Mutating a minibinder against an ASCH domain protein

The target is an ASCH domain-containing protein from an unclassified Caudoviricetes virus. Its site centers on an exposed strand and the neighboring loops, where hydrophobic and charged side chains lie close together.

Target sequence: MQRIRLKGDHFDKVLRGAGAVIRISKKTPDLGEAVLWCENVPPYEVKVIIDRITILPWETLNPYDIGKTGFKGTGILREALENFYDIKIKPRQTVRMIEFFKDEDNDG

Starting binder, 73 residues: MIITRKISFVTLVRFAQRRKKISKTALRILKKQHKEGYYSPENKEFAEELIKLYENGEDTSKIIAKILKIPEQ

Here is the predicted structure of the unmutated complex.
């Protein structure tokens, strides 16, 4: 099962109900079952089912897309990503939007 | 350029079958995709029936078997 590492603020938002994350990575996960994880934030792992993956320019993200991530605005998300990746995000920067549902059907 | 990939109807139904019970998470994804209008007419009908059976707490094994039926002559 694929494992996707999240920074703590992204992971915390997932714990609070966010249904998407934005990544700037050349590696694209697969659709289906996955584990989102963060070593610093209990419960450290969340099982999800990834139902949609979109590769798009940063400038094409709309407020609805941003809202799915649990971030309060585009600027806050940009600043978080720039600090995490140590980059400056340009309008045409390729990003990956990974949408999912928490897998509530855990080993039962 | 914008590239989007979505989990398929058959894959969702297989998740439900493999768990040997109605998958709550697979149902949520199925409802989302059905509302968005992605399915062929045949799969739309299958999805509607599957959702109805799940919500009524009824057995889904027959319709799942029909959807996953291996083609043979």
């Amino acid at each position: 099962m694929q494992r996707i590492r999240l920074k703590g603020d992204h992971f915390d938002k997932v714990l609070r109900g966010a249904g998407a994350v934005i990544r700037i990575s050349k590696k694209t996960p697969d659709l289906g079952e996955a584990v989102l994880w963060c070593e610093n934030v209990p419960p450290y792992e969340v099982k999800v089912i990834i139902d949609r993956i979109t590769i798009l320019p940063w400038e094409t993200l709309n407020p609805y897309d941003i809202g799915k991530t649990g971030f309060k605005g585009t600027g806050i998300l940009r600043e978080a990503l720039e600090n995490f990746y140590d980059i400056k995000i340009k309008p045409r920067q390729t990003v990956r939007m990974i949408e999912f549902f928490k897998d509530e059907d855990n080993d039962g | 350029m914008i590239i989007t990939r979505k989990i398929s109807f058959v894959t969702l139904v297989r998740f439900a079958q493999r768990r040997k019970k109605i998958s709550k998470t697979a149902l949520r994804i199925l409802k989302k995709q059905h509302k968005e209008g992605y399915y062929s007419p045949e799969n739309k009908e299958f999805a509607e029936e599957l959702i109805k059976l799940y919500e009524n707490g009824e057995d889904t094994s027959k319709i799942i078997a029909k959807i996953l039926k291996i083609p043979e002559q």

All structures and effects on binding described here come from computation, and none has been tested by experiment.

At the start, binder I3, R5 and I7 pair through backbone hydrogen bonds with target I55, I53 and D51. Two binder helices cover target I49 and F101 and reach the acidic E33, D103, E104 and D105. Each trial mutates the parent, meaning the best design so far.

Trial 1 makes K32L, which seems to leave predicted complex formation about unaffected. In the binder's second helix, K32 forms salt bridges with target D51 and E99 and packs against F101, but also lies near the positive R52. Leucine keeps only the packing, so lost attraction may be offset by relief from repulsion. The parent keeps K32.

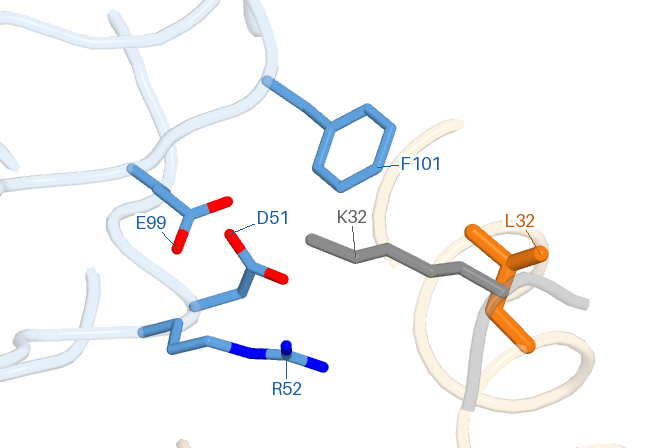
K32L beside target D51, R52, E99 and F101, with the old side chain gray, the new one orange and target residues blue. Here and below, any dashes link polar atoms that lie close in one sampled model; a bond that most other predictions lack is treated as absent in the text.

Trial 2, I7E/K24R/R28Y, probably leaves the binder binding far less tightly in the model. The variant has no reliable placement on the target. In the parent, binder I7 lies against target D51, the K24 backbone bonds to D105, and R28 meets F101 and E104. A glutamate beside D51 could be repelled, although the three mutations cannot be separated. None is kept.

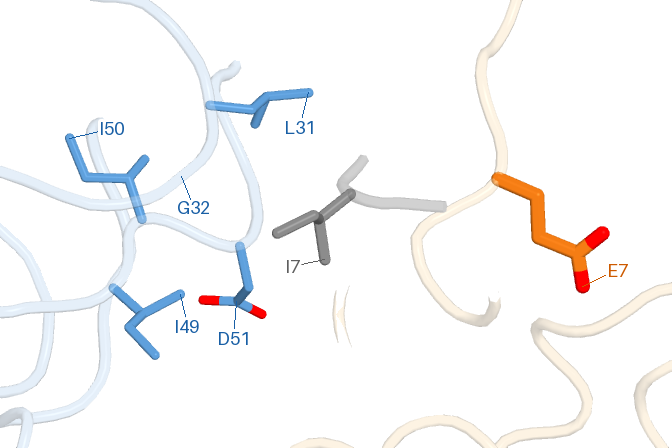
I7E laid onto the parent's pose, near target L31, I49, I50 and D51.

Trial 3 makes R19Q/S23A, and it would seem that predicted affinity ends up much lower. Binder R19, in the first helix, forms salt bridges with target E33, D103 and D105, while loop residue S23 hydrogen-bonds to D105. Removing both the charge and the hydroxyl plausibly loosens the hold on this acidic patch, and the modeled arrangement becomes uncertain. The parent stays.

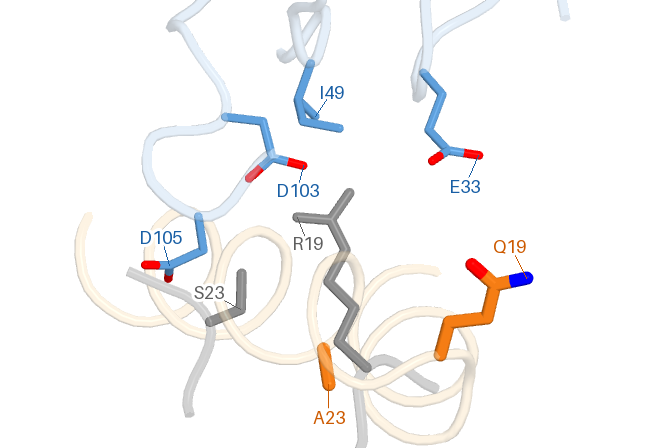
R19Q and S23A with target E33, I49, D103 and D105.

In trial 4, R28L/P71A seems to favor complex formation in the model. Binder position 28 gives up its salt bridge with target E104 but still packs on F101, whose aromatic ring may suit leucine better. Position 71, in the last helix, has no lasting target contact either way. Elsewhere, binder R18 gains a salt bridge with target E33, and binder Y38 loses its hydrogen bond to target R52. Both mutations enter the parent, with the credit undivided.

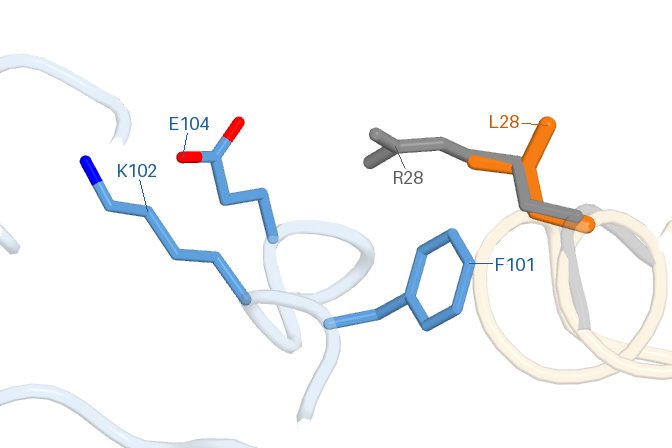
R28L with target F101, K102 and E104.

Trial 5, F15I/K21R/E42Q, is predicted to leave the binder binding more tightly. Isoleucine takes over the packing of binder F15 against target E33 and I49. In the binder's loop, K21 had no steady partner, whereas R21 forms a salt bridge with target D105. Position 42 stays out of contact. Binder T4 also gains a hydrogen bond to target T54, while binder K32 loses target E99. The new salt bridge is a plausible contributor, but no mutation is isolated, and all three are carried forward.

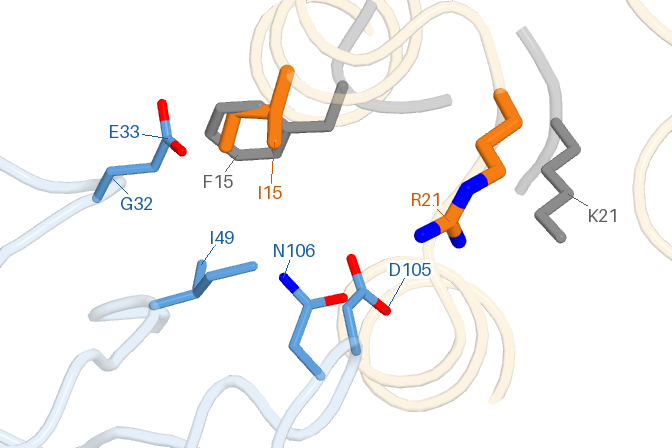
F15I and K21R with target E33, I49 and D105.

Trial 6 makes A26N, which would seem to leave computed affinity higher. Alanine and asparagine alike only graze target I49 from the second helix, and binder I15 stops packing on I49. The contacts do not explain the gain. N26 joins the parent.

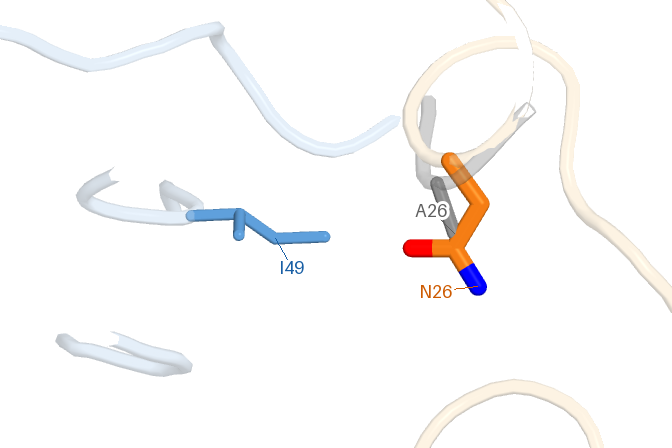
A26N beside target I49.

In trial 7, T4I/R5Y seems to disfavor the modeled complex relative to the parent. Both positions lie in the binder's strand. Tyrosine keeps the backbone bond to target I53 and adds packing on L31, I53 and I55. Isoleucine still rests on target R52 but lacks the hydroxyl to bond with T54. That loss may outweigh the added packing, and the pair is dropped.

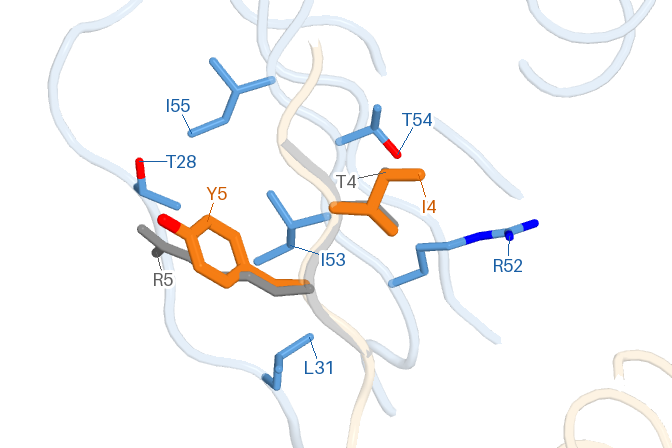
T4I and R5Y with target L31, R52, I53, T54 and I55.

Trial 8, I29W, probably weakens predicted binding a great deal. Binder I29 fits against target I49, D51 and F101. Tryptophan gains a hydrogen bond to D51 and still packs on D51 and F101, but leaves I49. Other packing disappears too: binder I7 on target L31, T25 on I49 and L28 on F101. The large ring appears to push the surrounding surfaces apart, and I29 stays.

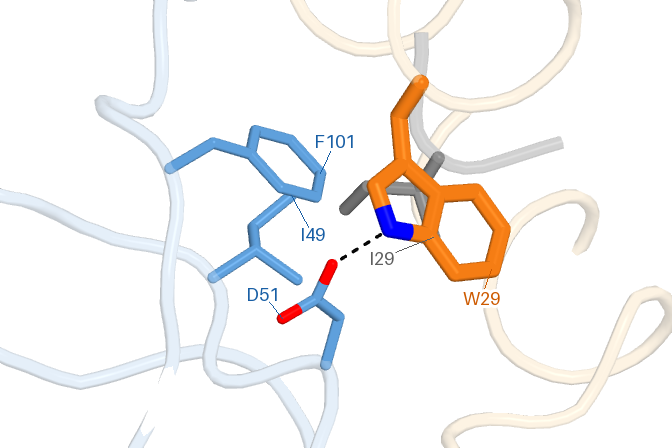
I29W with target I49, D51 and F101.

Trial 9 makes K24G, and expected affinity would seem to fall. The backbone hydrogen bond from binder position 24 to target E104 disappears, as does the packing of binder T25 on target F101. Glycine has the backbone atoms for that bond, so the cause may be indirect: its flexibility could loosen the start of the second helix. K24 is retained.

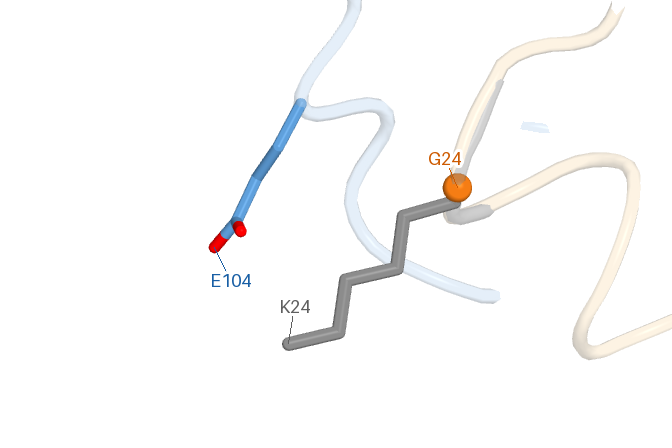
K24G beside target E104.

In trial 10, I2P/K6P/Q33N seems to disfavor predicted complex formation. Binder P2 packs on target L56 as isoleucine did. Binder K6 lay against target R52 despite their like charges, whereas P6 only brushes L31, D51 and R52. Binder N33 gains a hydrogen bond to R52, but L28 loses target F101. Proline restricts the backbone and may fit poorly in the paired strand, though its share is unknown. The parent is unchanged.

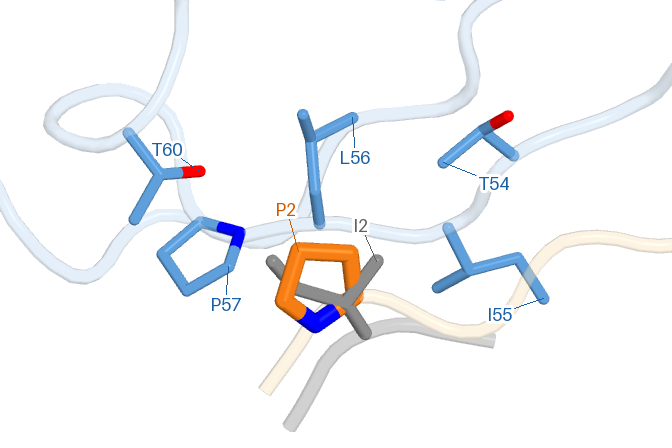
I2P with target T54, I55, L56, P57 and T60.

Trial 11, Q33N/H34I/Y38F, probably leaves modeled binding less tight. Binder Q33 only skims target D51, and this time N33 has no steady contact. Positions 34 and 38 make none before or after. The interface contacts offer little explanation, and the mutations are discarded.

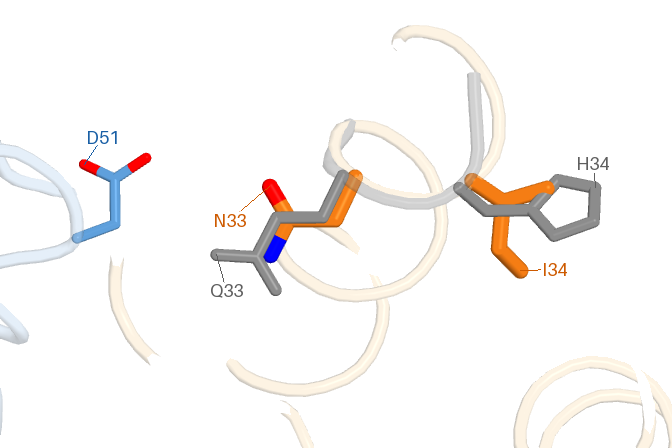
Q33N and H34I with target D51.

Trial 12 makes R5Y/K24R, which would seem to leave predicted affinity about where it was. Binder Y5 keeps the backbone bond to target I53 and packs on I55, while R24 loses the backbone bond to target E104 and only grazes it. That bond therefore looks dispensable here. The result also points toward T4I as the liability in trial 7, without proving it. The parent stays.

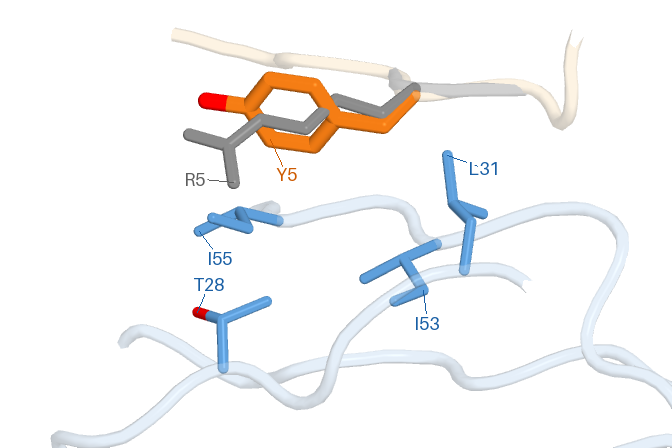
R5Y with target T28, L31, I53 and I55.

In trial 13, I3L/T4L/R19H seems strongly to disfavor complex formation in the model. No dependable binding arrangement emerges. In the parent, binder I3 pairs with target I55, T4 bonds to T54, and R19 reaches E33, D103 and D105. Leucine lacks threonine's hydroxyl, and histidine is shorter than arginine and mostly neutral. As in trial 3, losing R19 is a likely but unisolated cause. Nothing is carried forward.

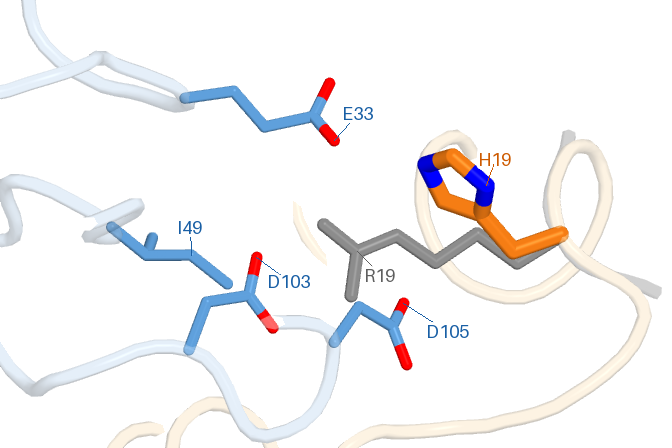
R19H laid onto the parent's pose, near target E33, I49, D103 and D105.

Trial 14, I15S/R18V/K32D, is expected to leave the binder binding far less tightly. Its position on the target cannot be modeled with confidence. The mutations remove the hydrophobic side chain at binder 15 and the charge at 18, both of which engage target E33. They also put an acid where binder K32 pairs with target D51. Since leucine was tolerated at 32, repulsion may matter more there than the lost salt bridge, though any of the three could contribute. The parent stands.

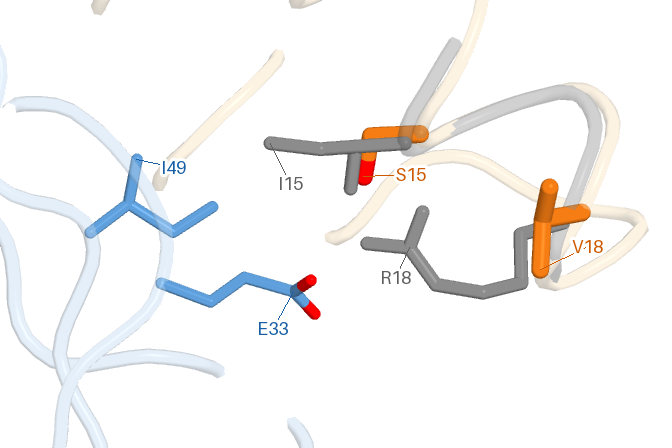
I15S and R18V laid onto the parent's pose, near target E33 and I49.

Trial 15 makes I2P/E36D, and computed affinity would seem to drop. Binder P2 again keeps contact with target L56. Aspartate preserves the charge of binder E36 but loses its salt bridge to target R52, presumably because it is shorter. Binder L28 also leaves target F101, as in the other I2P variant, so the proline may share responsibility. Neither mutation is kept.

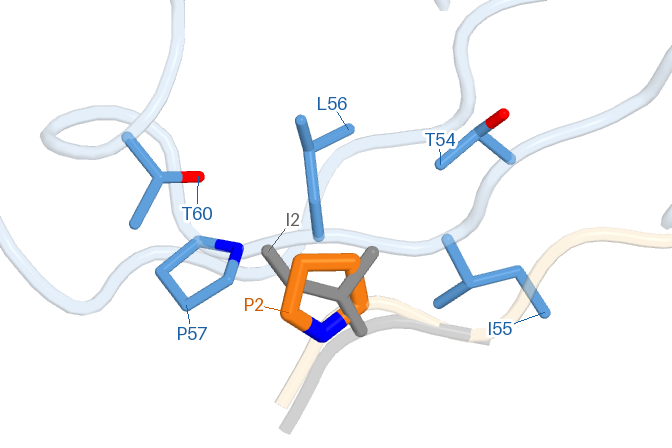
I2P near target T54, I55, L56, P57 and T60.

In trial 16, I3M/I29V seems to disfavor the predicted complex. Binder M3 preserves the backbone bond to target I55. The smaller V29 keeps target F101 but no longer reaches I49 or D51, which suggests an underfilled space, though methionine may also have a cost. The parent is retained.

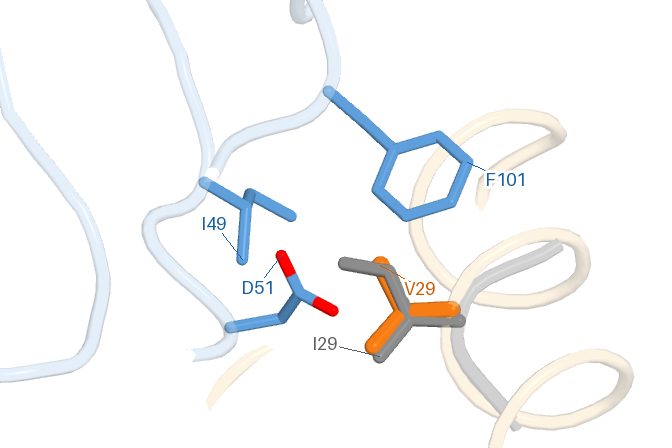
I29V with target I49, D51 and F101.

The best design overall is the one from trial 6. It carries F15I/K21R/A26N/R28L/E42Q/P71A and is predicted to bind far better than the starting binder, with a confidently modeled interface.

Final binder: MIITRKISFVTLVRIAQRRKRISKTNLLILKKQHKEGYYSPQNKEFAEELIKLYENGEDTSKIIAKILKIAEQ

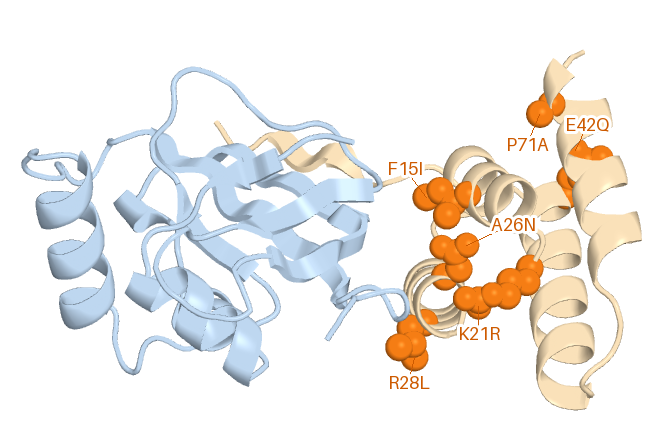
The final complex, with the target pale blue, the binder pale orange and side chains that differ from the start as orange spheres.

For this target, the predictions favor a binder strand whose residues 3, 5 and 7 pair with target I55, I53 and D51, with threonine at 4 to bond to T54. They favor medium-sized aliphatic side chains around target I49 and F101, namely isoleucine at binder 29 and leucine at 28, supported by T25. The acidic patch of target E33 and D103 to D105 appears to want arginines at binder 18, 19 and 21, with isoleucine at 15 alongside. Glutamate at 36 reaches target R52, position 32 accepts lysine or leucine, and asparagine is preferred to alanine at 26 for reasons the contacts do not reveal.

The clearest things to avoid, by prediction, are tryptophan at binder 29 and glycine at 24. Combined mutations also argue, less directly, against replacing R19 or T4, shortening 29 or 36, placing acids at 7 or 32 beside target D51, and putting proline in or next to the paired strand.